# Changing a nanobody's interface with a DUF952 domain-containing protein

The target was a DUF952 domain-containing protein from Beutenbergiaceae.

Target sequence: MRGTVWHLALADDWALAQRLGAYAMSTRGARLADVGFVHASSADQVDGVANAFYADLASEGAVALEIDADVLAGEGIACVLEPGDPRDQTSQRFPHVYGEVPVEAVRRALPWRGTLTATLGG

Starting nanobody: QVQLVESGGGSVQAGGSLRLSCAASGSTLSKYSVGWFRQAPGKEREGVAALDYRAGTTYYADSVKGRFTVSLDNAKNTVYLQMNSLKPEDTALYYCAAGRIVGNALSRPPAYVYWGQGTQVTVSA

Predicted starting complex, target first:
């Protein structure tokens, strides 16, 4: 994939990534090393992911990461659309980032405000 | 930006050996996990062997364990696949691939960003 993909991160995980230089979580509470990729979203998928998995953290502990997939490609990190449920090849496809996300690939880290539109200020 | 060129393929009788090479340019291979993949006619591409860039951990498909060895020569910026005790079932087009993959990705060809064009291995009965 090219262009922009999004990731909802726990604030503490993003703070750690800024200290270390790279973000290494797949989904909430799941490490990249265990899952194999960082689970990401297109812009139109972010709200659904937030509602399904982050509803309890919308105002206190989540950050929307705006990730530049072209920067990922330049670092040798694949971002691939794949089924969200590996057991169901017809399930909705999501961007999977096969590697740590360098902080330089994150254009903006925005406190999550319940929807992507609200988070972007619009 | 990384170019990968495989060599060392060819024809060999069953029980023989071949060493495949994957020479890289444009960047240092030690920055990347490197995988060897193969595809036989009419079959899906499968992971054969991989070398994790972080700890140097090697991974092998069950079908090749004990017969194949992956290694990296940093000075030559080249990854090798030593293939011993070759069987007709090893006949395939072999690809070298590289990426910043974390963990074991033998079953995940899409996780690799850079790919060679492949080198043919043919094992006669």
């Amino acid at each position: 994939m090219r262009g922009t993909v999004w990731h909802l991160a726990l604030a503490d995980d993003w703070a750690l990534a800024q200290r270390l230089g790279a973000y290494a979580m797949s989904t909430r509470g799941a490490r990249l090393a265990d899952v194999g990729f960082v689970h990401a979203s297109s812009a139109d998928q972010v709200d659904g992911v937030a509602n399904a998995f982050y509803a309890d953290l919308a105002s206190e502990g989540a950050v929307a990461l705006e990730i530049d997939a072209d920067v990922l490609a330049g670092e040798g990190i694949a971002c691939v659309l794949e089924p969200g449920d590996p057991r169901d090849q017809t399930s909705q496809r999501f961007p999977h980032v096969y590697g740590e996300v360098p902080v330089e690939a994150v254009r903006r880290a925005l406190p999550w405000r319940g929807t992507l539109t609200a988070t972007l200020g619009g | 930006q990384v170019q990968l060129v495989e060599s060392g393929g060819g024809s060999v009788q069953a029980g023989g050996s071949l060493r495949l090479s994957c020479a890289a340019s444009g960047s240092t291979l030690s920055k990347y996990s490197v995988g060897w993949f193969r595809q036989a006619p009419g079959k899906e591409r499968e992971g054969v062997a991989a070398l994790d860039y972080r700890a140097g951990t090697t991974y092998y498909a069950d079908s090749v364990k004990g017969r194949f060895t992956v290694s990296l020569d940093n000075a030559k910026n080249t990854v090798y696949l030593q293939m011993n005790s070759l069987k007709p079932e090893d006949t395939a087009l072999y690809y070298c691939a590289a990426g910043r993959i974390v963990g074991n990705a033998l079953s995940r060809p899409p996780a690799y960003v850079y790919w060679g064009q492949g080198t043919q291995v043919t094992v006669s009965a």

All structures and binding effects here are model predictions, and experiments might show something different.

## CDR3 and CDR1 around target G76 and Y98

In the first step, variant R100S behaved as a severely compromised binder in the prediction. R100, in the nanobody's CDR3, had made a backbone-to-backbone hydrogen bond with target G76 and rested against target I77. With serine there, no reliable complex emerged. Serine has the same backbone groups, so the arginine side chain probably mattered, through packing or by holding the loop in shape. The starting design remained the parent sequence, meaning the best so far and the one each new change was made on.

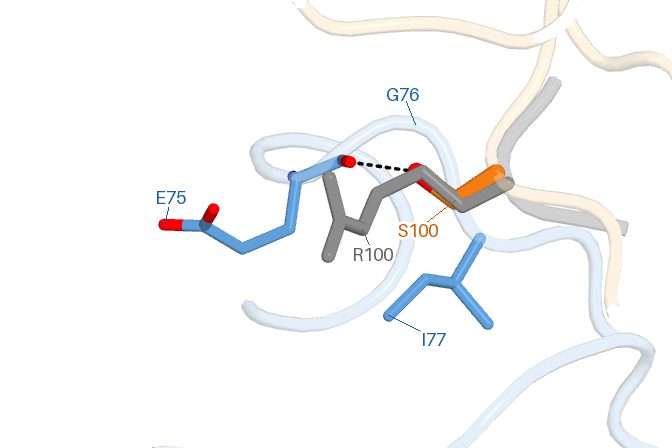
R100S beside target E75, G76 and I77, with the old side chain in gray, the new one in orange and target residues in blue. Throughout, dashed lines are the polar contacts of just the one model drawn; the discussion ignores those that don't recur across predictions.

Where G99Y was made, predicted affinity fell sharply. This CDR3 glycine had only grazed target G76, yet the variant could not be placed with confidence. Glycine fits tight spaces and unusual backbone angles, so a tyrosine may have crowded or reshaped the base of the loop.

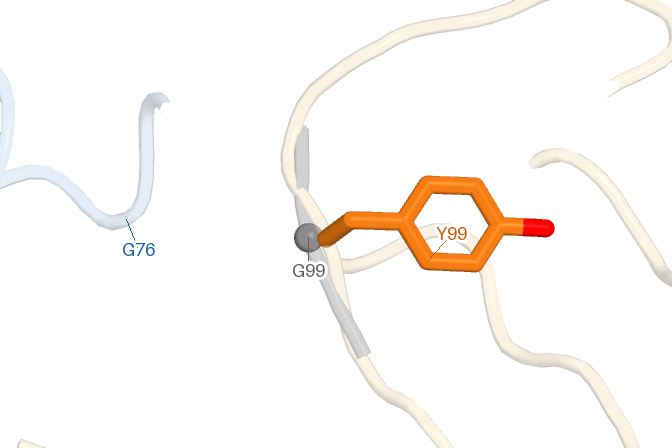
G99Y laid onto the parent's pose, near target G76.

The computed effect of A111Y was a large decrease in binding. The methyl group of CDR3's A111 had sat against target Y98, and the variant had no clear binding mode. Two tyrosines can stack favorably, but there may have been no room for a second ring here.

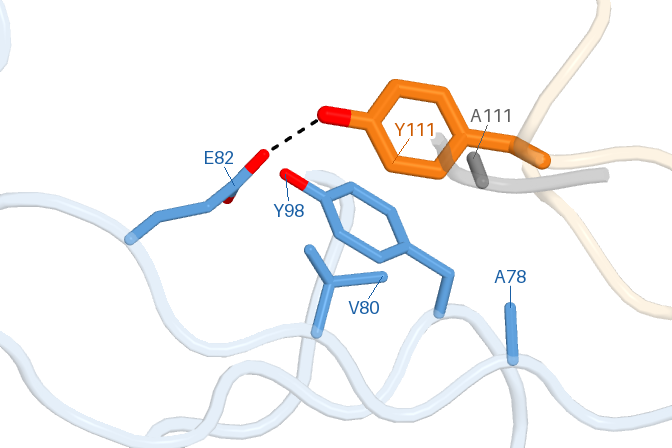
A111Y with target A78, V80, E82 and Y98.

Variant Y32Q was modelled as a much weaker binder. Y32, in CDR1, had only brushed target E75 and G76, which hardly explained why the placement became uncertain. Its ring may have supported the nanobody's own loops.

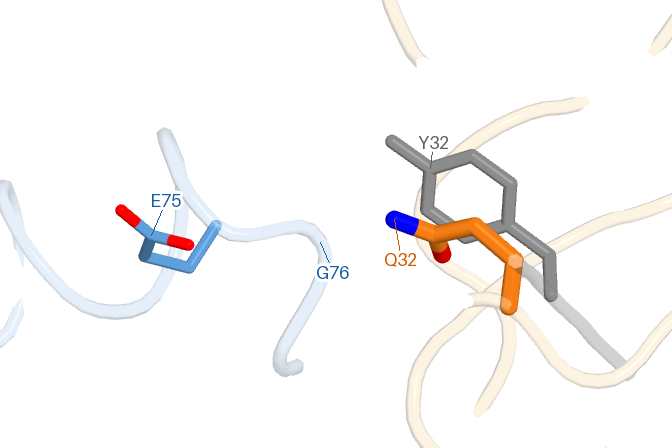
Y32Q next to target E75 and G76.

With R108Y/V113E, expected affinity dropped steeply. In the parent's CDR3, R108 had leaned on target Y98, while V113 covered target G76, I77 and A78. The variant found no convincing fit. Removing a positive charge and adding a negative one may have suited this acidic surface poorly, but the step could not separate the two changes.

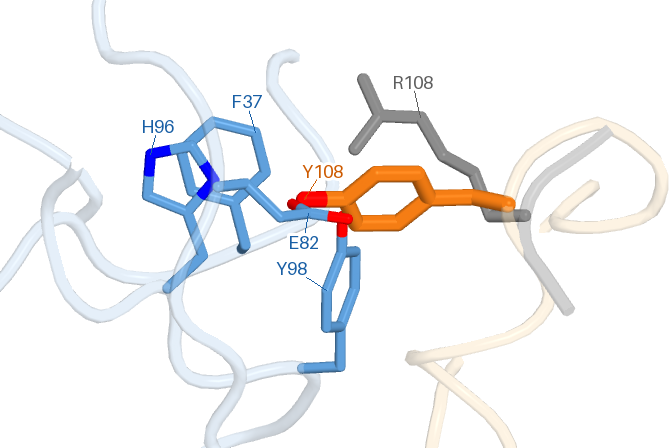
R108Y laid onto the parent's pose, with target F37, E82, H96 and Y98.

## The side chains at binder positions 100 and 111

For R100Y, the prediction was a large loss of binding. No dependable pose replaced the one in which arginine met target G76 and I77. Tyrosine offers plenty of packing surface, so bulk alone apparently could not stand in for a flexible, charged side chain.

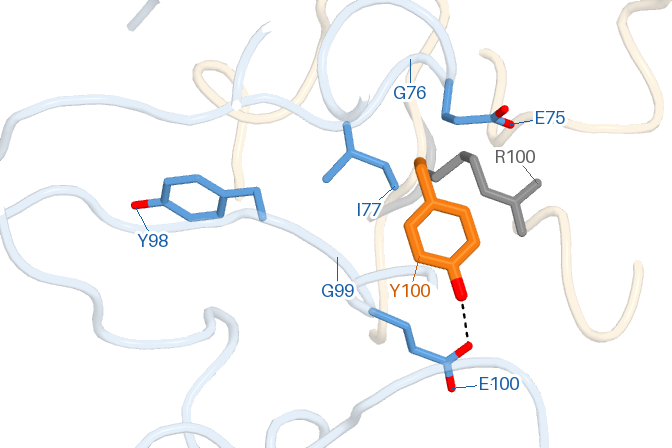
R100Y among target E75, G76, I77, Y98, G99 and E100.

Variant A111R came out as a far poorer predicted binder. Alanine's contact with target Y98 gave way to an uncertain complex. A positive charge might seem attractive with target E82 in the area, but arginine, like tyrosine, was probably too large.

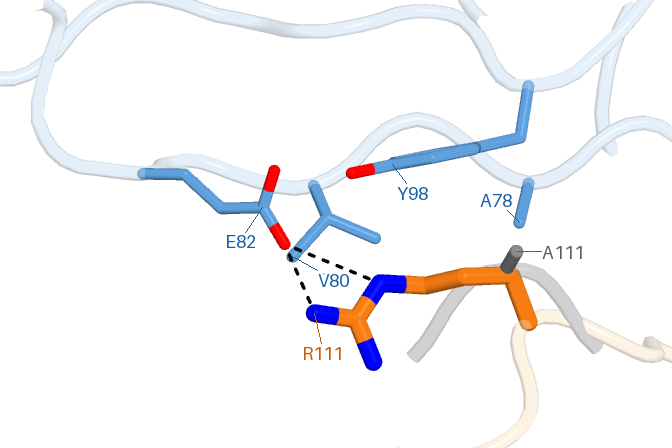
A111R with target A78, V80, E82 and Y98.

Where R100L was made, modelled affinity plunged. The contacts with target G76 and I77 could no longer be assigned, as the nanobody had no settled position. Small, aromatic and aliphatic replacements had now all fared badly, suggesting a need for arginine's reach, its charge or both.

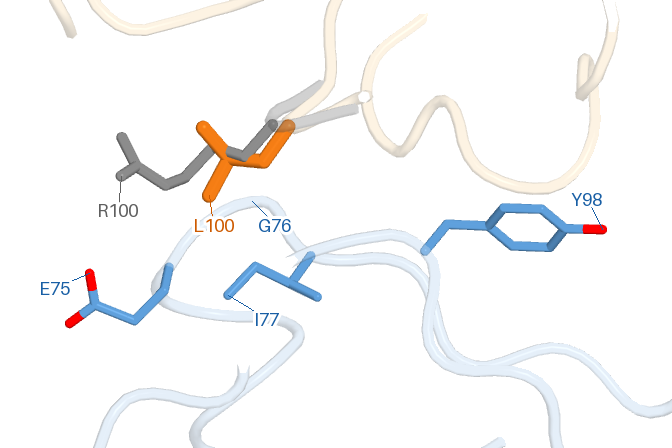
R100L laid onto the parent's pose, beside target E75, G76, I77 and Y98.

The predicted result of A111L was a decrease in binding, milder than with tyrosine or arginine. Leucine kept the position hydrophobic but still gave no trustworthy pose. That again pointed to limited space where alanine had met target Y98.

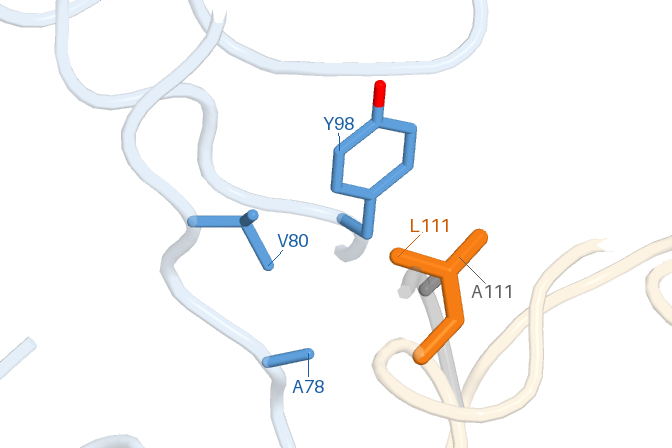
A111L near target A78, V80 and Y98.

## Binder positions 113 and 32, beside target G76

Variant V113A behaved as an improved binder in the model. Valine had touched target G76, I77 and A78, whereas alanine touched only G76. Fewer contacts did not explain a gain, though removing a branched side chain may have let the rest of CDR3 settle more comfortably. V113A was carried forward into the parent sequence.

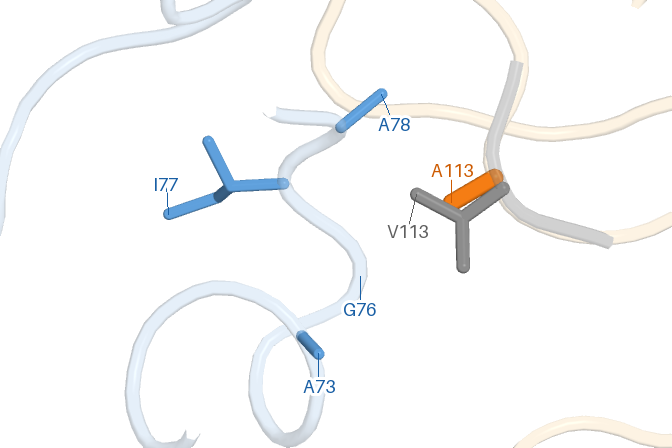
V113A with target A73, G76, I77 and A78.

When Y32T was added to that parent, predicted affinity fell a long way. Tyrosine's light contact with target E75 and G76 was replaced by a poorly defined complex. Threonine and glutamine are both smaller and polar, so their shared outcome fitted a structural role for the ring.

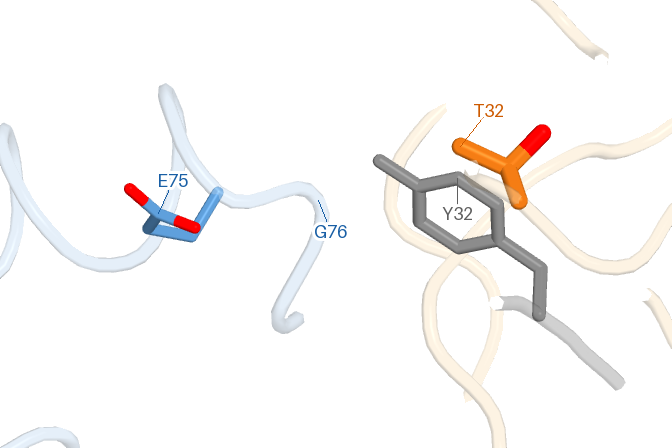
Y32T beside target E75 and G76.

## CDR3 across target V80, Y98 and residues 34 to 36

For P110Q/A111V, computed binding decreased greatly. In CDR3, P110 had lain against target V80 and A111 against target Y98, and the variant could not be positioned reliably. Glutamine put a polar group at a hydrophobic contact, while valine enlarged a position that had resisted larger residues. Either or both could have been responsible.

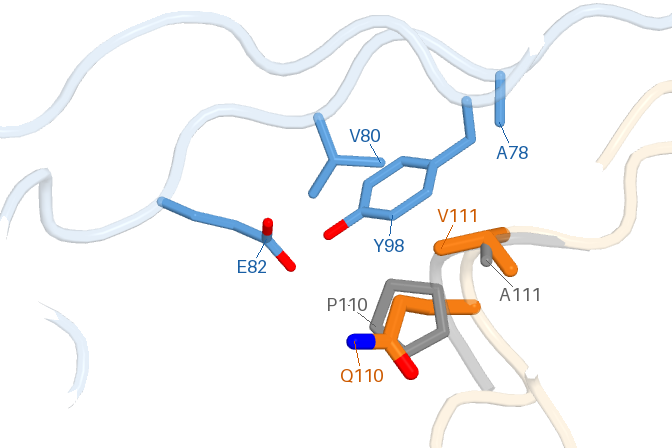
P110Q/A111V with target A78, V80, E82 and Y98.

Variant N104P/P110V was predicted to be a much stronger binder. N104, in the middle of CDR3, had made no consistent contact, but P104 rested on target D34, V35 and G36. At binder position 110, proline's contact with target V80 gave way to valine's with target Y98. The binder's unchanged A105 also gained contacts with target G36 and Y98.

Proline restricts the backbone, so adding one and removing another may have reshaped the loop to lie along more of the target. Neither change was tried alone, so the credit belonged to the pair, and both joined V113A in the parent sequence.

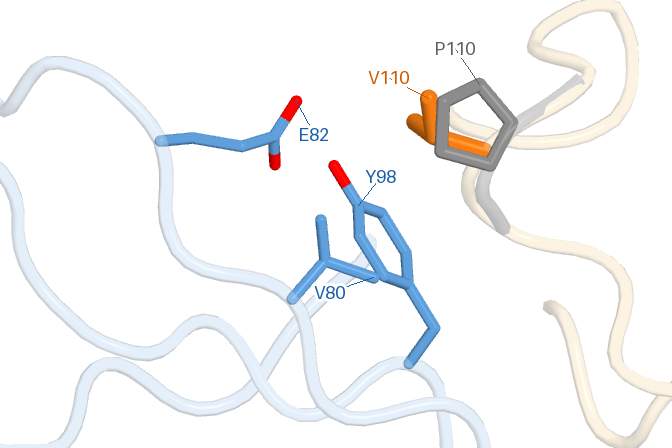
P110V near target V80, E82 and Y98.

Where I101V was made, predicted affinity climbed. This CDR3 residue only skimmed target Y98 both before and after, and a salt bridge between binder R54 and target E100 was lost. The contacts therefore did not account for the gain, although the shorter side chain may have fitted better within the loop. I101V was kept in the parent sequence.

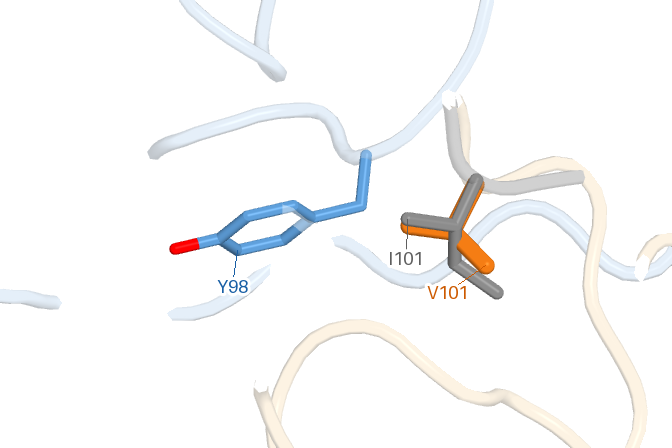
I101V beside target Y98.

The modelled outcome of A105Q/A111R was a large decrease in binding. Both CDR3 alanines had lain against target Y98, with A105 also meeting target G36, and the longer side chains left no credible pose. A111R had already been damaging alone in an earlier parent and may have been enough here, so the effect of A105Q remained unknown.

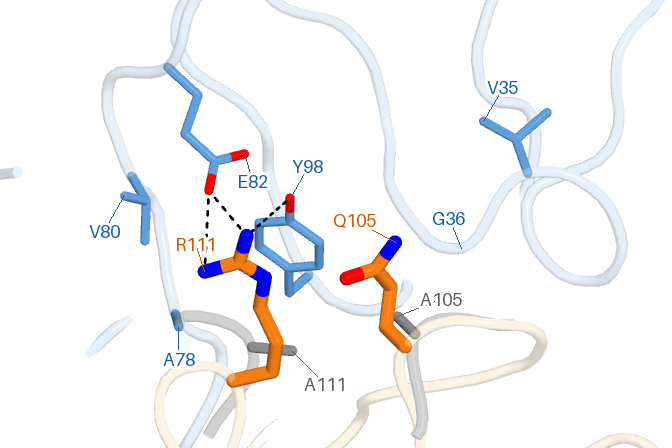
A105Q/A111R with target V35, G36, A78, V80, E82 and Y98.

Variant V110L behaved as a heavily compromised binder in the prediction. In this parent, V110 touched both target V80 and Y98, while leucine kept only V80. Farther along the loop, binder P104 lost target D34 and V35, and binder A105 lost target G36. New packing of binder R108 against target Y98 did not compensate. Leucine's extra length and different branching probably shifted the loop away from those neighboring contacts.

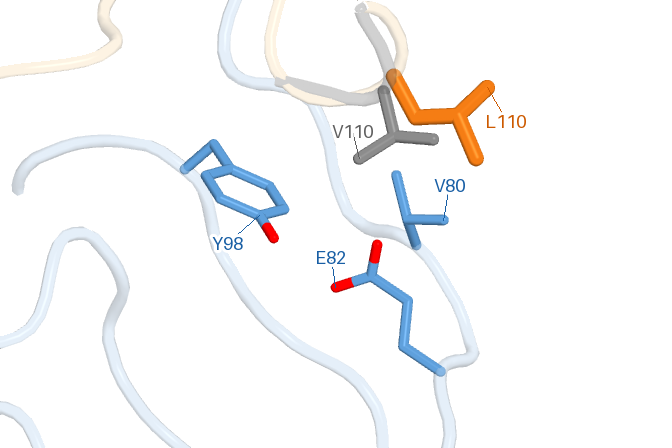
V110L with target V80, E82 and Y98.

## The interface as a whole

The best design carried I101V/N104P/P110V/V113A and was predicted to bind far better than the starting nanobody, with a confidently modelled interface.

Final sequence: QVQLVESGGGSVQAGGSLRLSCAASGSTLSKYSVGWFRQAPGKEREGVAALDYRAGTTYYADSVKGRFTVSLDNAKNTVYLQMNSLKPEDTALYYCAAGRVVGPALSRPVAYAYWGQGTQVTVSA

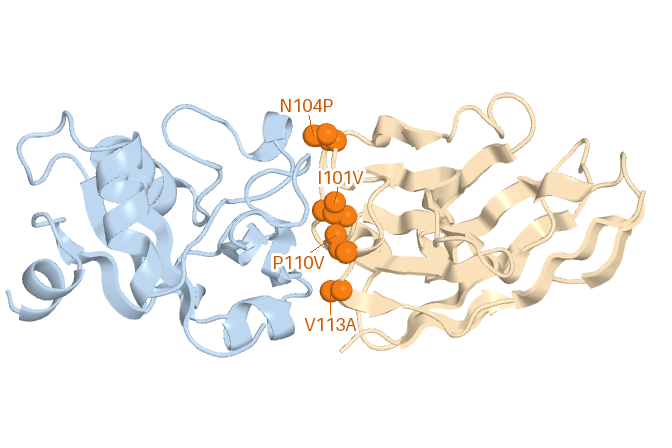
The whole final complex, with the target in pale blue, the binder in pale orange and the side chains that differ from the start as orange spheres.

The predictions favored an interface carried by CDR3, gathered around target G76, Y98 and residues 34 to 36. At target G76, they favored arginine at binder position 100, which made the backbone hydrogen bond and lay against target I77. Alanine was preferred to valine at binder position 113. Binder Y114, which was never varied, also rested on target G76 and hydrogen-bonded to its backbone.

Around target Y98, the preference was for compact, nonpolar binder side chains: alanine at 111, valine at 101, and valine at 110, which also reached target V80. Binder A105 fitted that pattern, though it was never changed alone. Binder R108, likewise only changed in a pair, supplied a salt bridge to target E82 and a hydrogen bond to target Y98. Proline at binder position 104, introduced together with V110, extended the interface over target D34, V35 and G36, while binder V102 met target L32.

The changes to avoid, according to these predictions, were replacing binder R100, enlarging A111, putting leucine at 110 or a bulky ring at 99, and trading Y32 for a smaller polar residue. The paired shift toward negative charge at 108 and 113 was also disfavored. Overall, the modelled target preferred a close-fitting loop of small hydrophobic residues with both of its arginines kept in place.